# Fitting a helical minibinder to a Streptomyces tetratricopeptide repeat protein

This site asks a binder to cover a patch of aliphatic and aromatic side chains while accommodating the arginines and glutamates around it. The target is a tetratricopeptide repeat protein from Streptomyces, possibly a single domain of it, and the binder is a 94-residue minibinder.

Target sequence: MLRTLAEIRFAMGDREPALELFGRAVLIYRELGSWIEEDRALDLQADALVMAGRKADAVAALERVMALRELMGGMGLAEVRDRLESLR

Starting binder: ETLLEQIVVLVEMAAFMFFASGLSEIAEELLELVEEVEELEDEDEDDEVEEEILETLEELLDVIEDFFEETDSEDDKNQLKVLMKVIKKYEEES

Co-folded model of the target and the binder:
């Protein structure tokens, strides 16, 4: 089984290509107004940041998810709050 | 960034999600086509290069539309809709 180059690099501790991809995608989805896709990209970005040990950056990404979910009617806010509380 | 740069990023994002879901064949096919777009983008812009880009984007749309009809995942469909929208916008503006 072959993993994507990004997944392989991420698992081996080379997280920069995946983090760059997620960040660029977030900005594009935001400009297009694609809120659902932006939310998904931010979730992936936050997960990757946590795995990279960058908790403060992950918190920032999740705070943007919370703001976005408030704009979309508030579904999933409790989940994001739980994730934010779990980060020290 | 240009529409073409947006298309590349969005294809890579879709491919990442498809690989994570075990859909490696569609992910690899999308990445091959967008790699062709990137190679053409690096060449000197003229009418022949632009036509090759449009031809490759049409192939990309065909693959996306086929998978759009095949998948049962609303998340996949939403991702593909954004991608199709940007590709069609490029074709209309070029």
């Amino acid at each position: 089984m072959l993993r994507t180059l990004a997944e392989i690099r991420f698992a081996m501790g080379d997280r920069e290509p995946a983090l760059e991809l997620f960040g660029r995608a977030v900005l594009i989805y935001r400009e297009l107004g694609s809120w659902i896709e932006e939310d998904r990209a931010l979730d992936l970005q936050a997960d990757a940041l946590v795995m990279a040990g960058r908790k403060a950056d992950a918190v920032a990404a999740l705070e943007r998810v919370m703001a976005l979910r408030e704009l979309m009617g508030g579904m999933g806010l409790a989940e994001v709050r739980d994730r934010l509380e779990s980060l020290r | 960034e240009t529409l073409l740069e947006q298309i590349v990023v969005l294809v890579e994002m879709a491919a990442f999600m498809f690989f994570a879901s075990g859909l490696s064949e569609i992910a690899e096919e999308l990445l091959e086509l967008v790699e062709e777009v990137e190679e053409l983008e690096d060449e000197d812009e003229d009418d022949e290069v632009e036509e090759e880009i449009l031809e490759t984007l049409e192939e990309l749309l065909d693959v996306i539309e086929d998978f759009f009809e095949e998948t049962d995942s609303e998340d996949d469909k939403n991702q593909l809709k954004v991608l199709m929208k940007v590709i069609k916008k490029y074709e209309e503006e070029s």

At the start, the binder's first helix lays V9, L10, M13 and F16 across a surface that includes target F22, A25, I28, Y29 and L44. Its fourth helix brings D75, Q79 and V82 to the more polar group of target Y29, E37 and R40.

All structures and outcomes here are computed, not measured, so a variant's rank reflects how a prediction rates its interface. Each variant is compared with its parent, the best design up to that point.

## Q6->L + N78->E + V82->S

This triple mutation ranks far worse than the starting design and is dropped. In the parent, binder Q6 rests on target I28, N78 grazes target I36 and E37, and V82 lies against target Y29 and E37. The variant cannot be placed reliably, so its contacts are unknown. Serine may give up useful nonpolar surface, and the new glutamate may repel E37, but the effects cannot be separated.

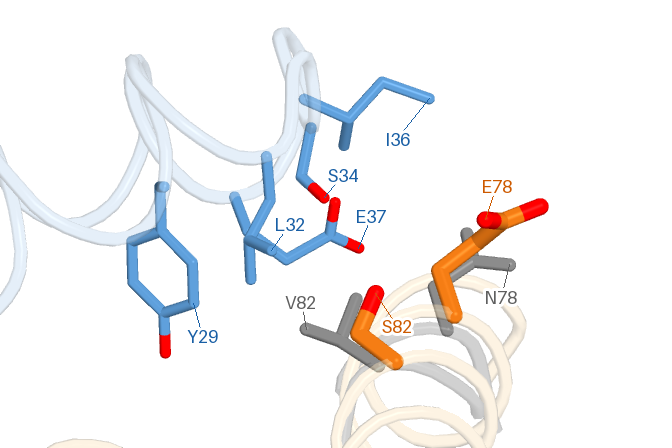
V82->S and N78->E are laid onto the parent's pose near target Y29, I36 and E37, with old side chains gray, new ones orange and target residues blue. Throughout, dashed lines are the polar contacts of just the one model drawn; the text goes by what most predictions agree on, which may be fewer bonds.

## M13->F + D75->L + V86->Y

Together these mutations rank worse, and the parent stays. Binder F13 keeps methionine's contacts with target F22, A25, Y29 and A41 and adds L44. Binder L75 still leans on target R40 but loses the backbone hydrogen bond, while Y86 covers target I28 and L32, where valine only brushed L32. The binder shifts, and its V82 leaves target Y29 and E37 for L32. The added bulk may displace it from a better fit.

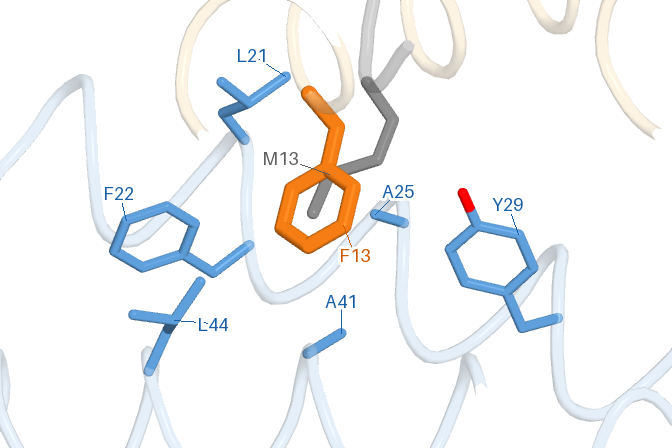
M13->F is shown among target F22, A25, Y29, A41 and L44.

## L31->A

L31->A ranks better and becomes the parent. Leucine at this position in the second helix has no steady target contact, whereas alanine sits against target T4. Elsewhere, binder M17 gains contact with target A41, and binder Q79 with target E37. A smaller side chain plausibly lets the binder settle more closely.

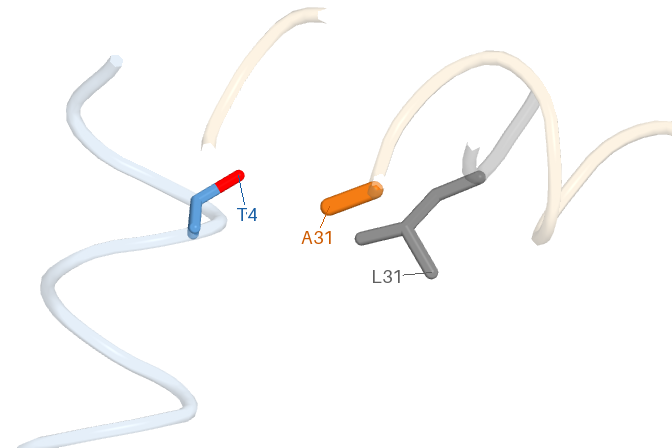
L31->A appears beside target T4.

## A27->I

With A27->I the design ranks far worse, so alanine stays. Neither side chain at this second-helix position touches the target consistently, yet the newly gained contacts of binder M17 and Q79 disappear. The contacts alone do not explain so large a drop; the branched isoleucine may disturb how the binder's helices fit together.

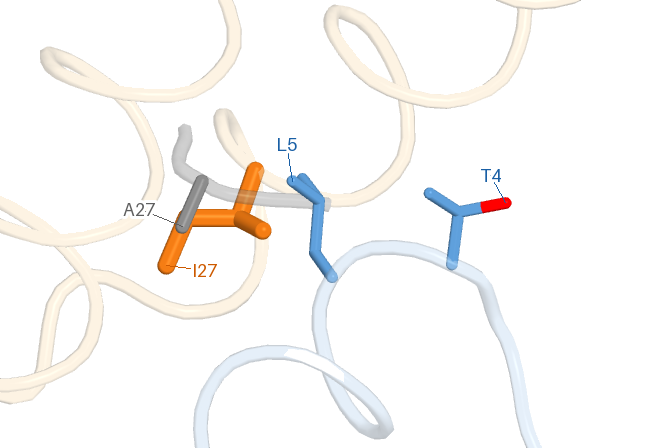
A27->I is drawn with target T4 and L5.

## E28->D

E28->D leaves the rank about the same and is not kept. Glutamate in the binder's second helix lies against target M1 and T4, which the shorter aspartate hardly reaches. Those contacts appear to contribute little.

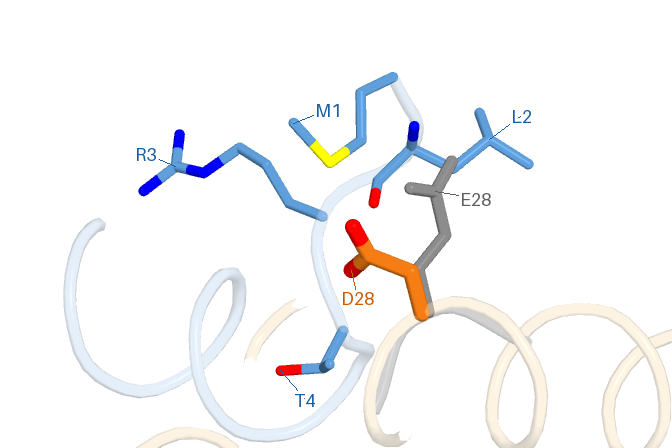
E28->D is shown near target M1, L2, R3 and T4.

## F16->W + E32->Q + N78->K

This combination ranks worse and is set aside. Binder W16 retains phenylalanine's contacts with target F22 and L44 and extends to A11 and M12. Binder Q32 loses a faint contact with target R3, K78 rests more fully on target I36, and Q79 loses its contact with target E37. Touching more of the target evidently does not ensure a better fit, though no single mutation can be blamed.

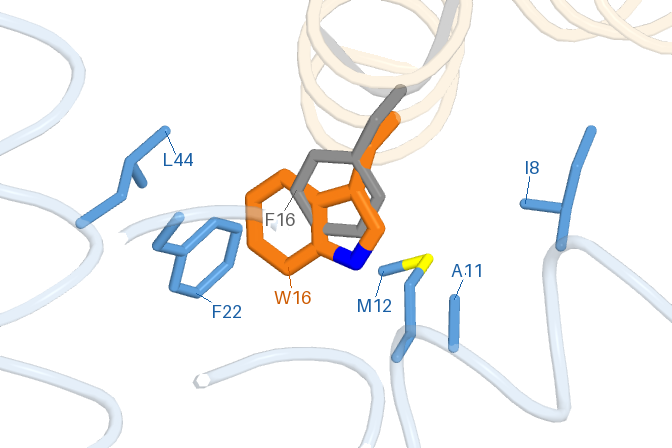
F16->W is seen with target A11, M12, F22 and L44.

## Q79->E

The Q79->E variant ranks about level with the parent, which is retained. Glutamate preserves the hydrogen bond to target Y29 and lies against that residue, but brings a negative charge close to target E37. Meanwhile, binder D76 forms a salt bridge with target R40. The repulsion and attraction may roughly cancel.

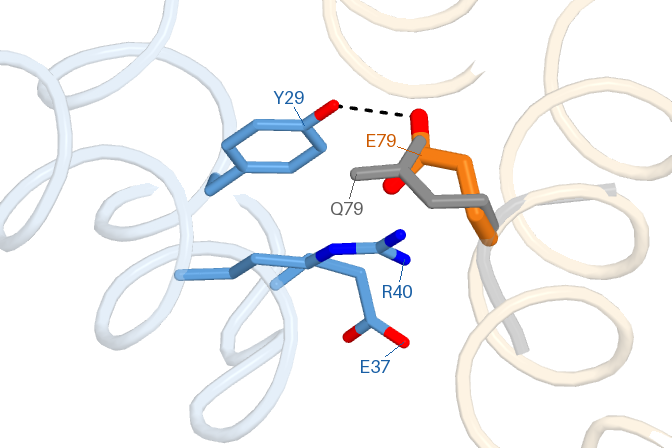
Q79->E appears with target Y29, E37 and R40.

## D75->P

D75->P makes no appreciable difference to the rank and is not adopted. Proline keeps the backbone hydrogen bond to target R40, and binder F19 picks up target M12. A bond made through the main chain need not depend on the side chain, which may explain the tolerance.

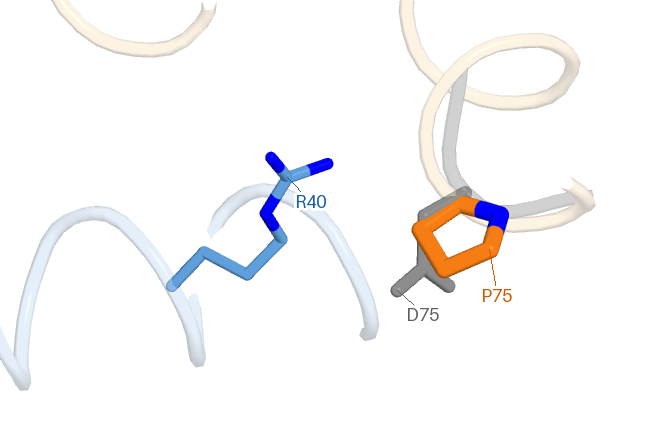
D75->P is drawn next to target R40.

## M13->L + M17->Q + Q79->R

This variant ranks better, and all three mutations join L31->A in the new parent. Binder L13 keeps target F22 and A25 but gives up Y29 and A41. Binder Q17 keeps target L44 while leaving R40 and A41. Binder R79 trades the hydrogen bond to target Y29 for a backbone hydrogen bond with E37.

Nearby, binder L10 gains target A25, and binder D75 now meets target R40 through a salt bridge in place of its backbone hydrogen bond. Leucine may seat the first helix more neatly, and arginine may suit the acidic E37, but the gain belongs to the set as a whole.

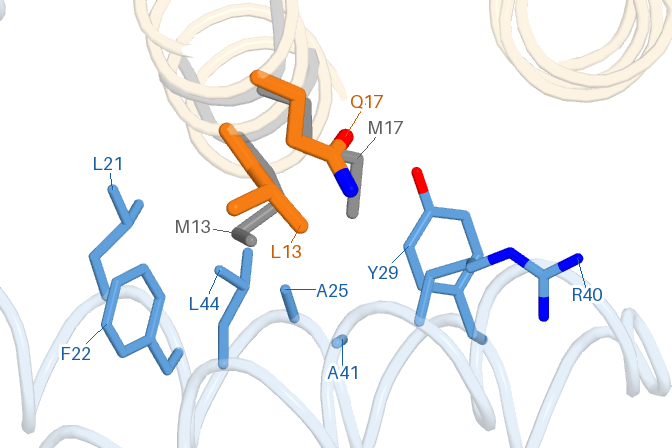
M13->L and M17->Q are shown with target F22, A25, Y29, R40, A41 and L44.

## E28->D

On the new parent, E28->D again ranks about the same and is left out. Binder E28 now lies close to the like charge of target E7. Aspartate has no steady target contact, and binder F16 gains contact with E7. Since relieving the apparent repulsion changes little, it is probably weak.

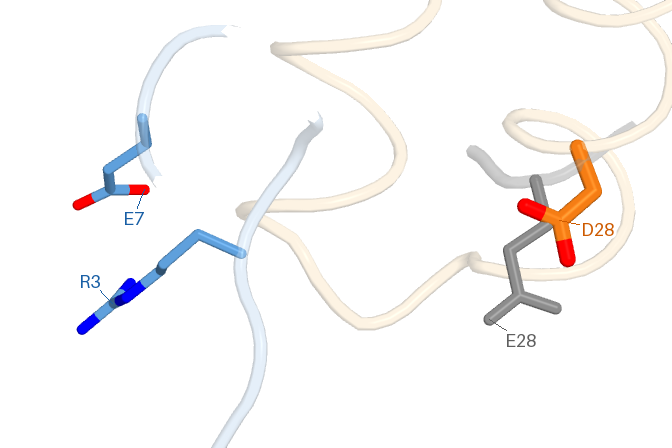
E28->D is pictured with target R3 and E7.

## L10->F + L13->F + F16->Y

These three aromatic substitutions rank far worse and are discarded. In the parent, binder L10 covers target A25, I28 and Y29, L13 covers target F22 and A25, and F16 meets target F10, F22 and L44. The prediction finds no dependable placement for the variant. Larger rings may overfill the central patch, or tyrosine's hydroxyl may lack a partner in nonpolar surroundings.

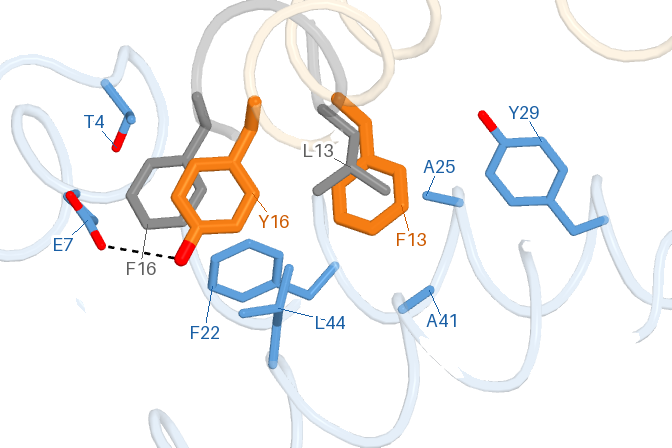
L13->F and F16->Y are drawn with target F22, A25, Y29 and L44.

## D76->T

The rank is essentially unchanged by D76->T, and the parent stands. Neither aspartate nor threonine at this fourth-helix position holds a steady target contact, so the charge seems dispensable here.

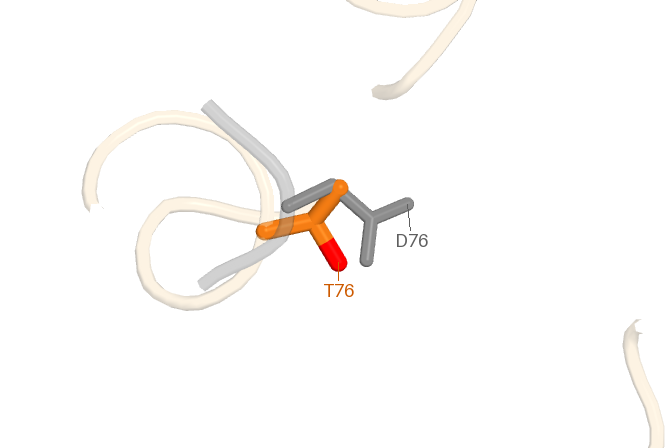
D76->T is shown with no target residue near enough to draw.

## E1->M

E1->M ranks far worse and is rejected. Glutamate in the binder's N-terminal loop forms a salt bridge with target R24. Methionine lies against R24 and I28 but cannot pair with the charge. The binder moves: its L10 loses target A25, while L13 gains target Y29 and D75 settles against target R40. The salt bridge may help hold the first helix in register.

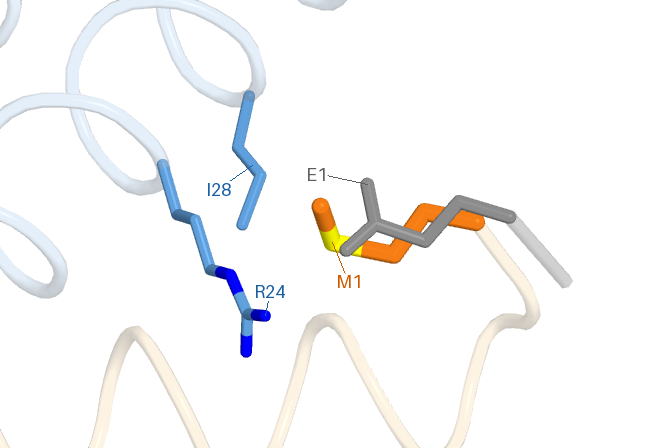
E1->M appears alongside target R24 and I28.

## E32->Q

With E32->Q, the design ranks much as before, and the mutation is not carried forward. This second-helix position has no lasting target contact with either side chain, consistent with its charge mattering little.

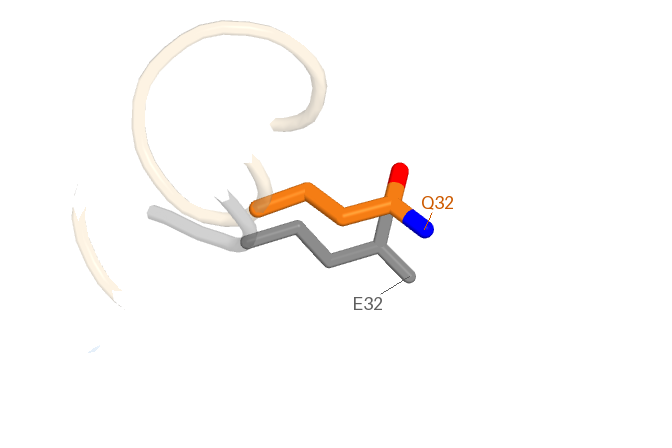
E32->Q is pictured without target residues, as none lies close enough.

## L10->T

L10->T ranks worse, so leucine remains. Where leucine spans target A25, I28 and Y29, threonine reaches only Y29. New contacts from binder E1 to target I28 and from binder L13 to target Y29 do not make up the difference. A short, polar side chain probably covers this hydrophobic spot poorly, and threonine is also less favorable in a helix.

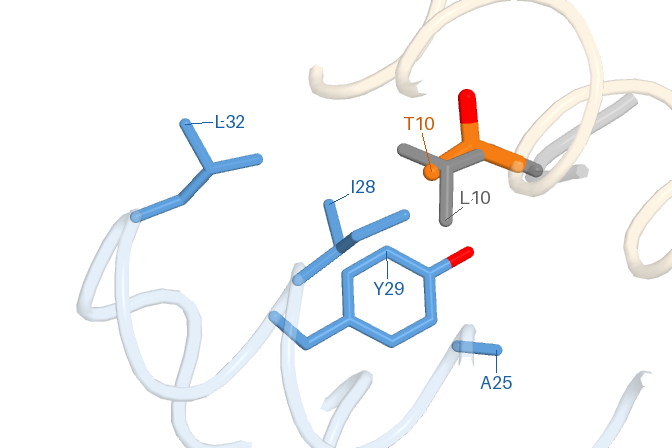
L10->T is shown among target A25, I28, Y29 and L32.

## E5->Q + V9->I + L10->V

This set also ranks worse and is not kept. Binder Q5 loses a marginal contact with target R24, while I9 adds target L21 to valine's R24, A25 and I28. Binder V10 holds target I28 and Y29 but loses A25. The same loss accompanies L10->T, which suggests position 10 as the cause without isolating it.

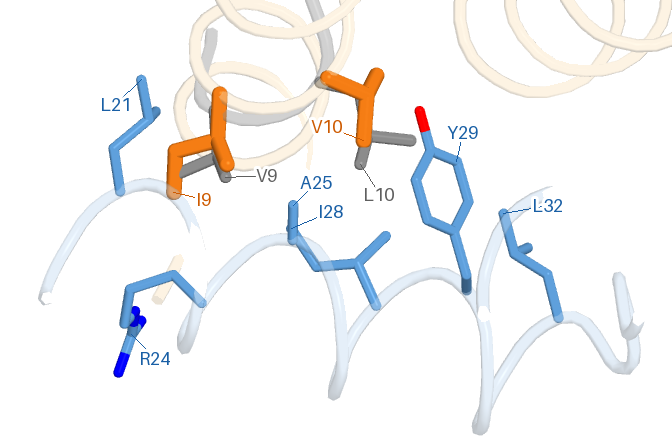
V9->I and L10->V are seen with target L21, R24, A25, I28 and Y29.

## Q6->K + V9->I + N78->S

These mutations rank about even with the parent, which stays in place. Binder K6 keeps contact with target I28 and adds a salt bridge to E31, and I9 touches the same target residues as valine. Binder S78 hydrogen bonds to target E37, which asparagine only skimmed. The new polar bonds may do little more than replace interactions with water.

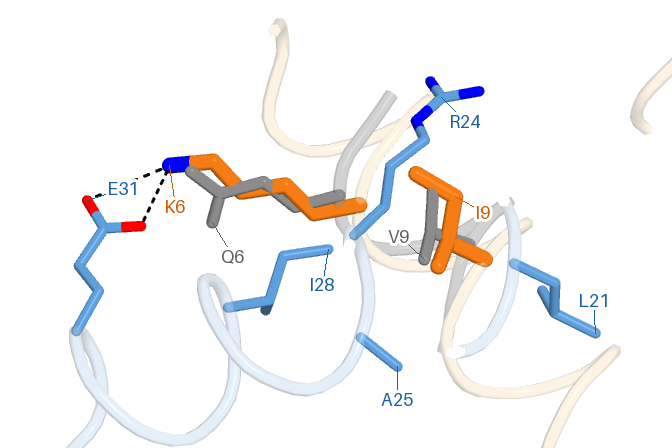
V9->I and Q6->K are drawn with target R24, A25, I28 and E31.

## L10->W

L10->W ranks far worse and is dropped. Leucine fits against target A25, I28 and Y29, whereas the tryptophan variant has no trustworthy predicted arrangement on the target. The indole is probably too large for this space, as leucine outranks both smaller and larger replacements.

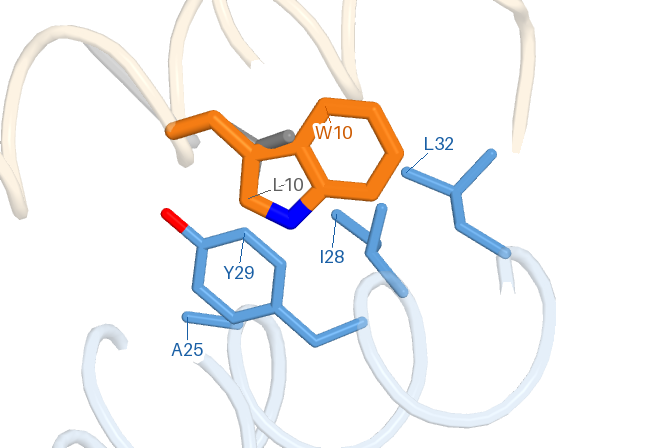
L10->W is laid onto the parent's pose beside target A25, I28, Y29 and L32.

## L31->A + M13->L + M17->Q + Q79->R

The best design overall carries these four mutations. It ranks better than the start, and its interface is predicted with confidence.

Final binder: ETLLEQIVVLVELAAFQFFASGLSEIAEELAELVEEVEELEDEDEDDEVEEEILETLEELLDVIEDFFEETDSEDDKNRLKVLMKVIKKYEEES

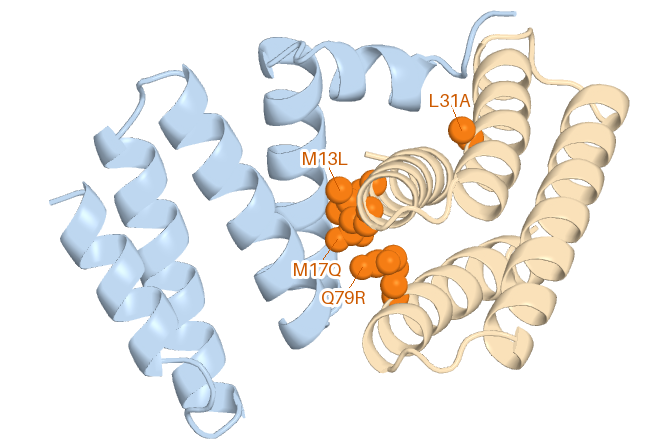
The final complex shows the target in pale blue and the binder in pale orange, with side chains that differ from the start as orange spheres.

## What this target wants from a binder

The predictions favor a first helix with moderately sized hydrophobic side chains: binder V9, L10 and L13 around target A25, and F16 against target F10, F22 and L44. Leucine at position 10 has the clearest support, since both threonine and tryptophan rank lower on their own. Position 9 appears to accept isoleucine. Every variant with phenylalanine at 13 or a larger ring at 16 ranks lower, though each also carries other mutations.

Around that core, the predictions favor glutamate at binder position 1 to pair with target R24, and small alanines at 27 and 31. Binder Q17 by target L44 and R79 by target E37 are supported only as a set with L13. On the fourth helix, nonpolar V82 covers target Y29 and D75 pairs with target R40, although proline is tolerated at 75 in an earlier parent.

The changes to avoid are enlarging the central side chains, shortening L10, adding bulk at 27 or 31, and replacing E1 with a nonpolar residue. Extra polar bonds from positions 6 and 78, and modest changes at 28, 32 and 76, bring no gain in predicted binding.